Researcher: An exposed tyrosine marks this site, on a helix beside an open strand edge. The target is an HMA domain-containing protein from bacteria: MKSFWQRTTLVLGLVLMSVSALPAQQAYKLRVDGLACPFCAYGVEKKLNAIKGVQRIEVDIATGIVTVTMAEGATLDEATAKQAVKDAGFTLRGFEPMPATHTP

The starting binder is a nanobody, numbered sequentially along its chain: EVQLVESGGGLVQAGGSLRLSCAASGSSIPSYLQRWYRQAPGKQRELVASIDKDGNTDYVDSVKGRFTISRDNAENTLYLQMNSLKPEDTAVYYCWDMIIGSIISFYWGQGTQVTVSS

The two are predicted to dock like this:
Amino acid sequence: MKSFWQRTTLVLGLVLMSVSALPAQQAYKLRVDGLACPFCAYGVEKKLNAIKGVQRIEVDIATGIVTVTMAEGATLDEATAKQAVKDAGFTLRGFEPMPATHTP
Amino acid sequence: EVQLVESGGGLVQAGGSLRLSCAASGSSIPSYLQRWYRQAPGKQRELVASIDKDGNTDYVDSVKGRFTISRDNAENTLYLQMNSLKPEDTAVYYCWDMIIGSIISFYWGQGTQVTVSS
């Protein structure tokens, strides 16, 4: 049976996986009043896409929740999101950073 | 999860042609609307061409007659055939996809560089 080093190596391997080089993307949950149709979703998407670093937008019309995923290393601040939503003709009622996500 | 990957960019002489591809992976829902955008250095991203779920196409005036958007649904791939290229066409080209499922999702590709030398 190989020694203490093989068990230590396995533990270190797991630790290395936890400091993984996998990129992390920041996502934000926006609560937006007035989203009632696909055209409204497109209008909000258009204004949010003007913000540098937006990669993905998902609009749940039933709840009014818009999830914005930023490109790796990019962030979204609430004031910028609020202005974009206002420019689209809606009201931002909530802004929450979500836990960072990464591709498996 | 939908991922869009552009390819086919590169360096080409004025008057030349390139065909851009955008491979979509992870989607089982057909696209509602697909587009190509481009962004030149220091400029805003601009629409180039669009194709809807029914195959109707539209183009910005500056590329009409030179660029053709098309789609291969069997391969989940969007194309942009670019002919008679001009230095003004130099930009990063992005594909964009709108999918309507239980939620409405919008995806951007990461871009492919097109450089047209004079």

Modeller: That tyrosine is the target's Y42, and the binder's CDR3 pairs backbone to backbone with the nearby strand, at target residues I57 and V59. Every structure and outcome here is computed, with no experimental confirmation.

Researcher: The first step is D54Y/S102K/I103T. Binder I103 rests against target E58 and D60, while D54 and S102 have no steady contact. Is it an upgrade?

Modeller: No, a predicted downgrade, with no reliable pose. Threonine may be too polar for that packing, but the mutations cannot be separated.

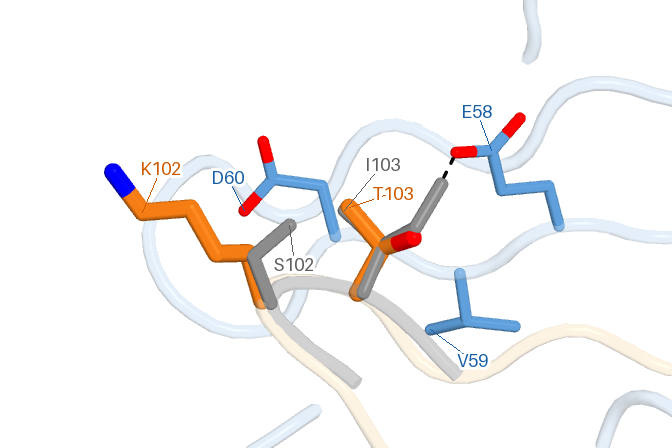
I103T and S102K near target E58, V59 and D60, with old side chains gray, new ones orange and target residues blue. These views use one predicted model apiece and draw its polar contacts as dashes; the text counts only contacts that most of the models share.

Researcher: Consider R35K/I104L/F106G. Binder R35 hydrogen-bonds to target Y42. I104 contacts the target's P38, A41 and I61, and F106 its A41, Y42, E45 and I57. Does this bind more tightly than the running best?

Modeller: No, predicted binding is weaker, and the placement is uncertain. Glycine removes a ring bridging helix and strand, a plausible contributor.

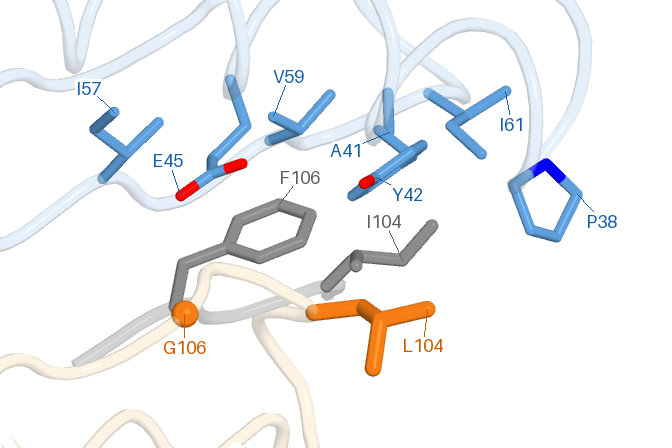
I104L and F106G, overlaid on the earlier pose, near target P38, A41, Y42 and I57.

Researcher: I103V/F106I/Y107W alters the binder's contact with target E58 and D60, that bridging ring, and Y107, which leans on target R56. Is it an improvement?

Modeller: No, a computed regression, without a dependable pose. Isoleucine may fill the flat ring's space poorly, though any of the three could be responsible.

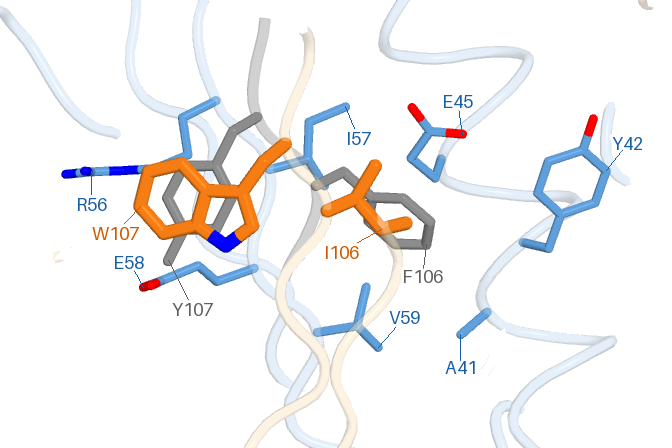
F106I and Y107W near target Y42, E45, R56 and I57.

Researcher: Y107L alone replaces the tyrosine lying against target R56. Does it reduce binding?

Modeller: No, it greatly increases predicted binding and becomes the running best. Leucine packs against R56 too, so the contacts do not explain the gain.

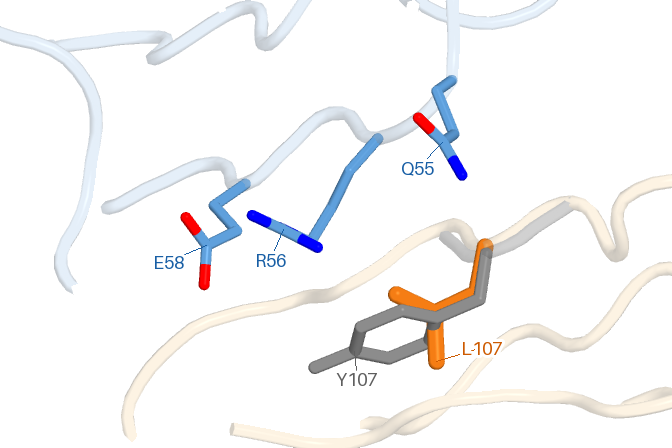
Y107L beside target Q55, R56 and E58.

Researcher: In Y32R/I104T/F106L, binder Y32 has no steady partner, whereas I104 and F106 cover the target's helix around A41. What happens to binding?

Modeller: It likely falls sharply, and no convincing pose emerges. Shrinking both hydrophobic side chains, and making one polar, may leave the helix poorly covered.

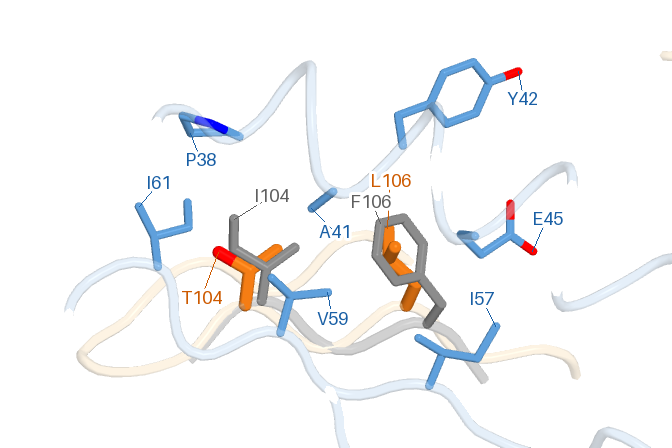
F106L and I104T near target P38, A41, Y42 and I57.

Researcher: Next is I29E/S105G/L107Y. Binder I29 has no lasting contact, S105 grazes target I57 and E58, and L107 sits against target R56. An upgrade?

Modeller: Yes, a predicted upgrade, and all three carry forward. The restored tyrosine contacts R56 and now also packs against and hydrogen-bonds to E58. E29 stays clear of the target, and G105 only grazes it. Since leucine beat tyrosine earlier, context seems to matter: perhaps glycine lets the strand settle differently.

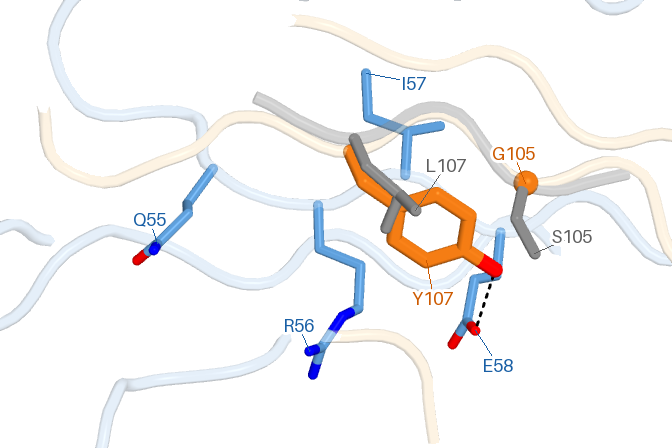
L107Y and S105G along target Q55, R56, I57 and E58.

Researcher: I103V/I104L/F106Y changes the binder residues on target E58 and D60, on P38 and A41, and on Y42 and I57, respectively. Does it bind more tightly?

Modeller: No, modelled binding is much weaker, with no trustworthy pose. These mutations are conservative, which suggests a snug fit where altered branching or an added hydroxyl could clash.

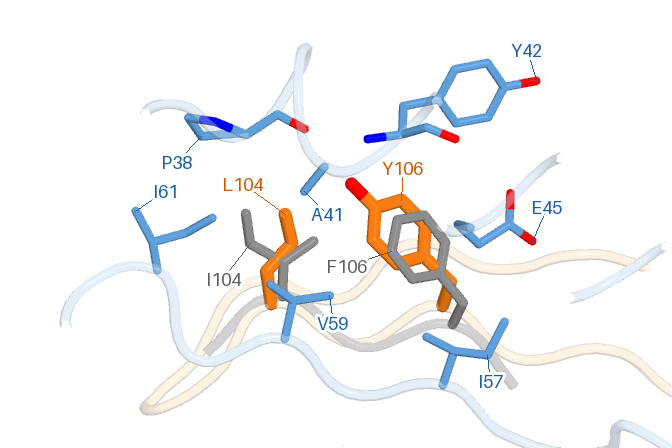
F106Y and I104L near target P38, A41, Y42 and I57.

Researcher: Take R35S/I103V/Y107N. Binder R35 hydrogen-bonds to target Y42, I103 contacts target E58 and D60, and Y107 spans target R56 and E58. An improvement?

Modeller: No, a large predicted regression. V103 keeps its partners, but S35 loses Y42 and N107 retains only R56. Binder V2 also loses a backbone hydrogen bond to R56. The weakened hold on the strand may explain the drop.

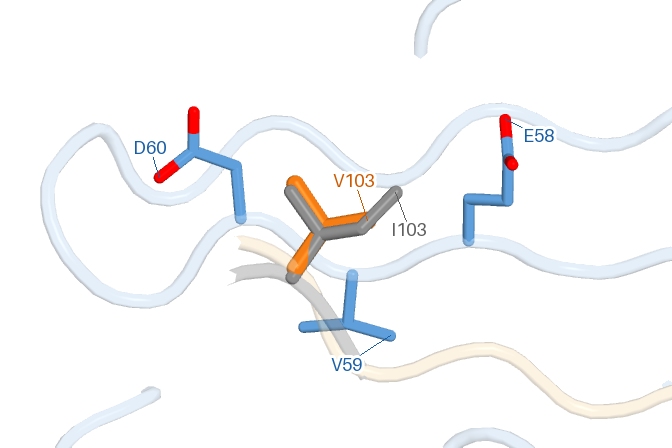
I103V beside target E58, V59 and D60.

Researcher: In Y32E/M98A/I103V, binder Y32 lacks steady contact, M98 packs against target Y42, and I103 against target E58 and D60. Does this reduce binding?

Modeller: No, predicted binding increases, making this the running best. V103 adds contact with target V59, so a shorter hydrophobic side chain may sit well on the strand, though it is not tested alone. E32 and A98 merely brush Y42, and binder R35 and W96 lose their hold on it. Those Y42 contacts appear dispensable.

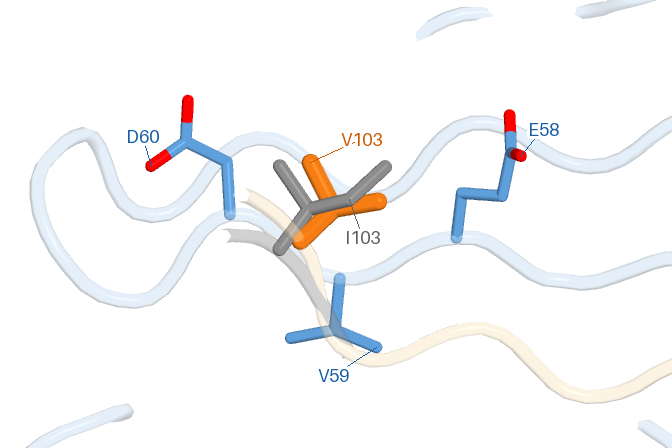
I103V against target E58, V59 and D60.

Researcher: Now D54Y/W96M/S102K. Binder W96 packs against and hydrogen-bonds to target E45, while the other two have no steady contact. What happens to binding?

Modeller: It likely goes up, and these mutations are kept. None of the new residues contacts the target steadily. Instead, the binder's framework R45 gains hydrogen bonds to target N49 and the backbone of target V54. Binder W108 loses its hydrogen bond to N49 and gains packing against target E45. Removing the bulky W96 may permit this rearrangement. D54Y and S102K also appear in the first step, which casts suspicion on I103T there, although the backgrounds differ.

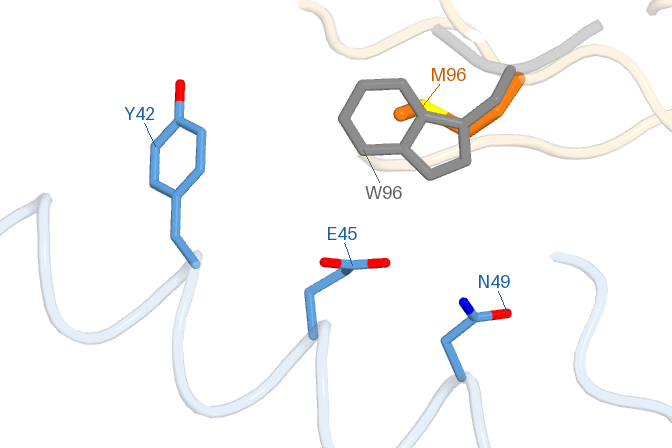
W96M near target Y42, E45 and N49.

Researcher: In E32Y/R35Y/F106R, binder E32 brushes target Y42, R35 brushes target E45, and F106 sits among target A41, Y42, E45 and I57. Is it an upgrade?

Modeller: No, a steep predicted downgrade, with the pose unresolved. Despite the nearby E45, arginine probably suits this largely nonpolar hollow poorly.

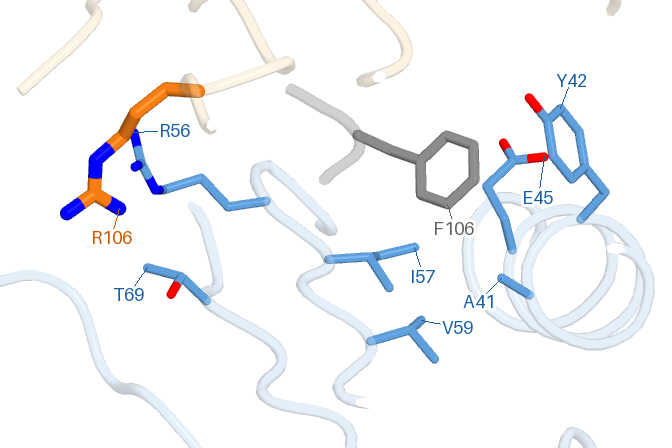
F106R, overlaid on the earlier pose, near target A41, Y42, E45 and I57.

Researcher: E32D/R35T/I104L changes those light contacts with target Y42 and E45, plus I104, which packs on target P38 and A41. Does it bind more tightly?

Modeller: No, computed binding is far weaker, and no firm pose appears. F106 is intact, so suspicion falls on I104L: isoleucine's branching near the backbone favors strands and may help it pair with target V59. The other mutations could also contribute.

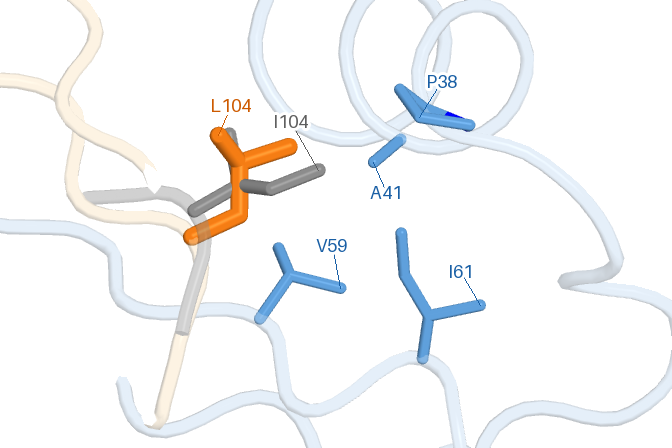
I104L near target P38, A41, V59 and I61.

Researcher: R35K/I104M/F106R replaces the binder's slight contact with target E45 and both hydrophobic residues around target A41. An improvement?

Modeller: No, a major predicted regression, without a settled pose. Flexible methionine and charged arginine may fail to reproduce the compact nonpolar surface.

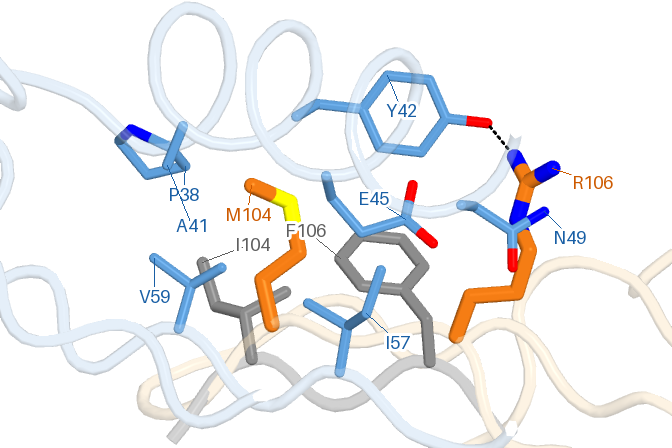
F106R and I104M near target P38, A41, Y42 and E45.

Researcher: In E32Y/I100V/V103T, binder E32 and I100 skim target Y42, and V103 lies across target E58, V59 and D60. Does it reduce binding?

Modeller: Yes, predicted binding drops greatly, and the placement is unreliable. Threonine resembles valine in shape, so its polarity may be the trouble, as suspected in the first step. Neither step isolates it.

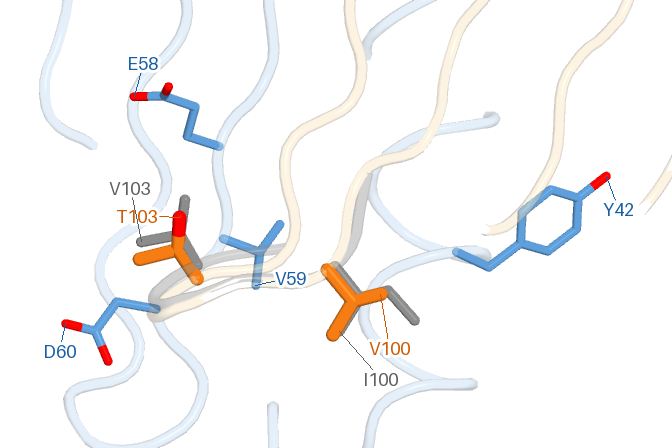
V103T and I100V near target Y42, E58, V59 and D60.

Researcher: With R35D/I104L/F106Y, the old residues brush target E45, cover target P38 and A41, and bridge target Y42 and I57, respectively. What happens to binding?

Modeller: It likely falls steeply, with no credible pose. I104L and F106Y again lose together, and aspartate may also repel target E45.

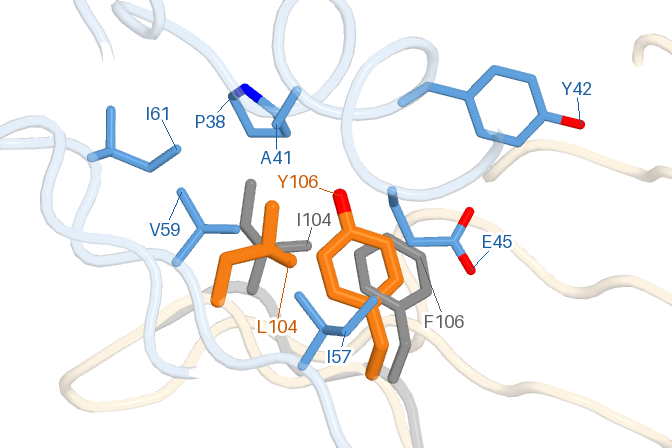
F106Y and I104L near target P38, A41, Y42 and E45.

Researcher: In R35T/I104P/F106I, binder R35 lightly touches target E45, while I104 and F106 pack on the helix and make backbone bonds to target V59 and I57. An upgrade?

Modeller: No, a large predicted downgrade, with no clear pose. Proline lacks a backbone NH and could disrupt the strand pairing, while isoleucine again replaces the ring.

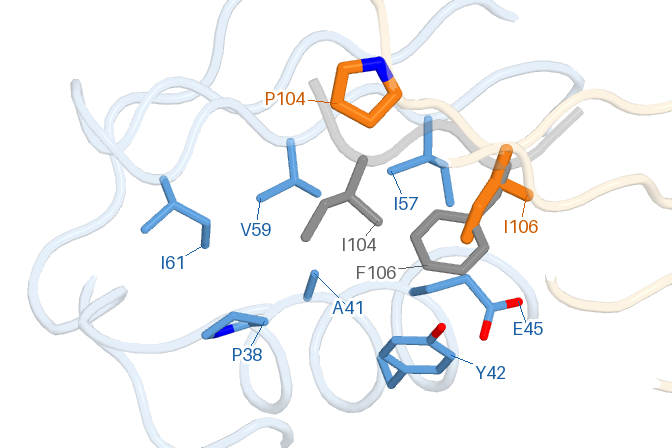
F106I and I104P, overlaid on the earlier pose, near target A41, Y42, I57 and V59.

Researcher: Which design is best overall?

Modeller: The one carrying I29E/Y32E/D54Y/W96M/M98A/S102K/I103V/S105G, with a confidently modelled interface and far better predicted binding than the start: EVQLVESGGGLVQAGGSLRLSCAASGSSEPSELQRWYRQAPGKQRELVASIDKYGNTDYVDSVKGRFTISRDNAENTLYLQMNSLKPEDTAVYYCMDAIIGKVIGFYWGQGTQVTVSS

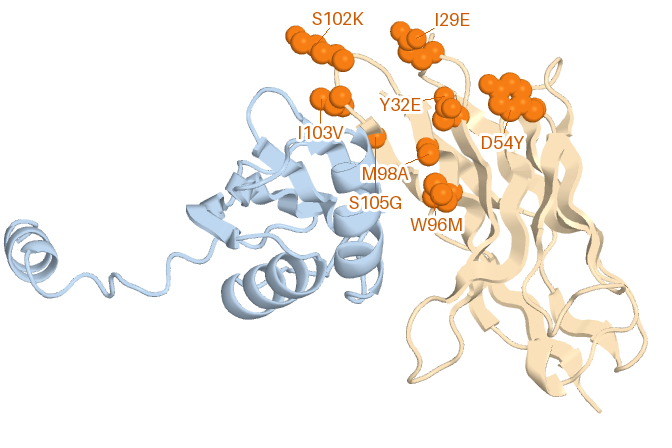
The final complex, with the target pale blue, the binder pale orange and side chains that differ from the start as orange spheres.

Researcher: What does this target want from a binder?

Modeller: The predictions favor a strand paired with the target's exposed edge, with binder I104, F106 and W108 making backbone bonds to target V59, I57 and Q55. They favor isoleucine at 104 against target P38 and A41, phenylalanine at 106 between target Y42 and I57, and a compact hydrophobic residue at 103. At 107, leucine does well on target R56, and tyrosine also reaches target E58 in the designs with G105. The framework contributes too: binder E1 forms a salt bridge with target R56, and binder R45 bonds to target N49 and V54 in the design with methionine at 96.

The predictions argue against threonine at 103, asparagine at 107 and replacing I104 or F106, even conservatively. Every variant changing R35 also loses, though always alongside a CDR3 mutation. These warnings all rest on combined mutations, so the blame for any single one remains an inference.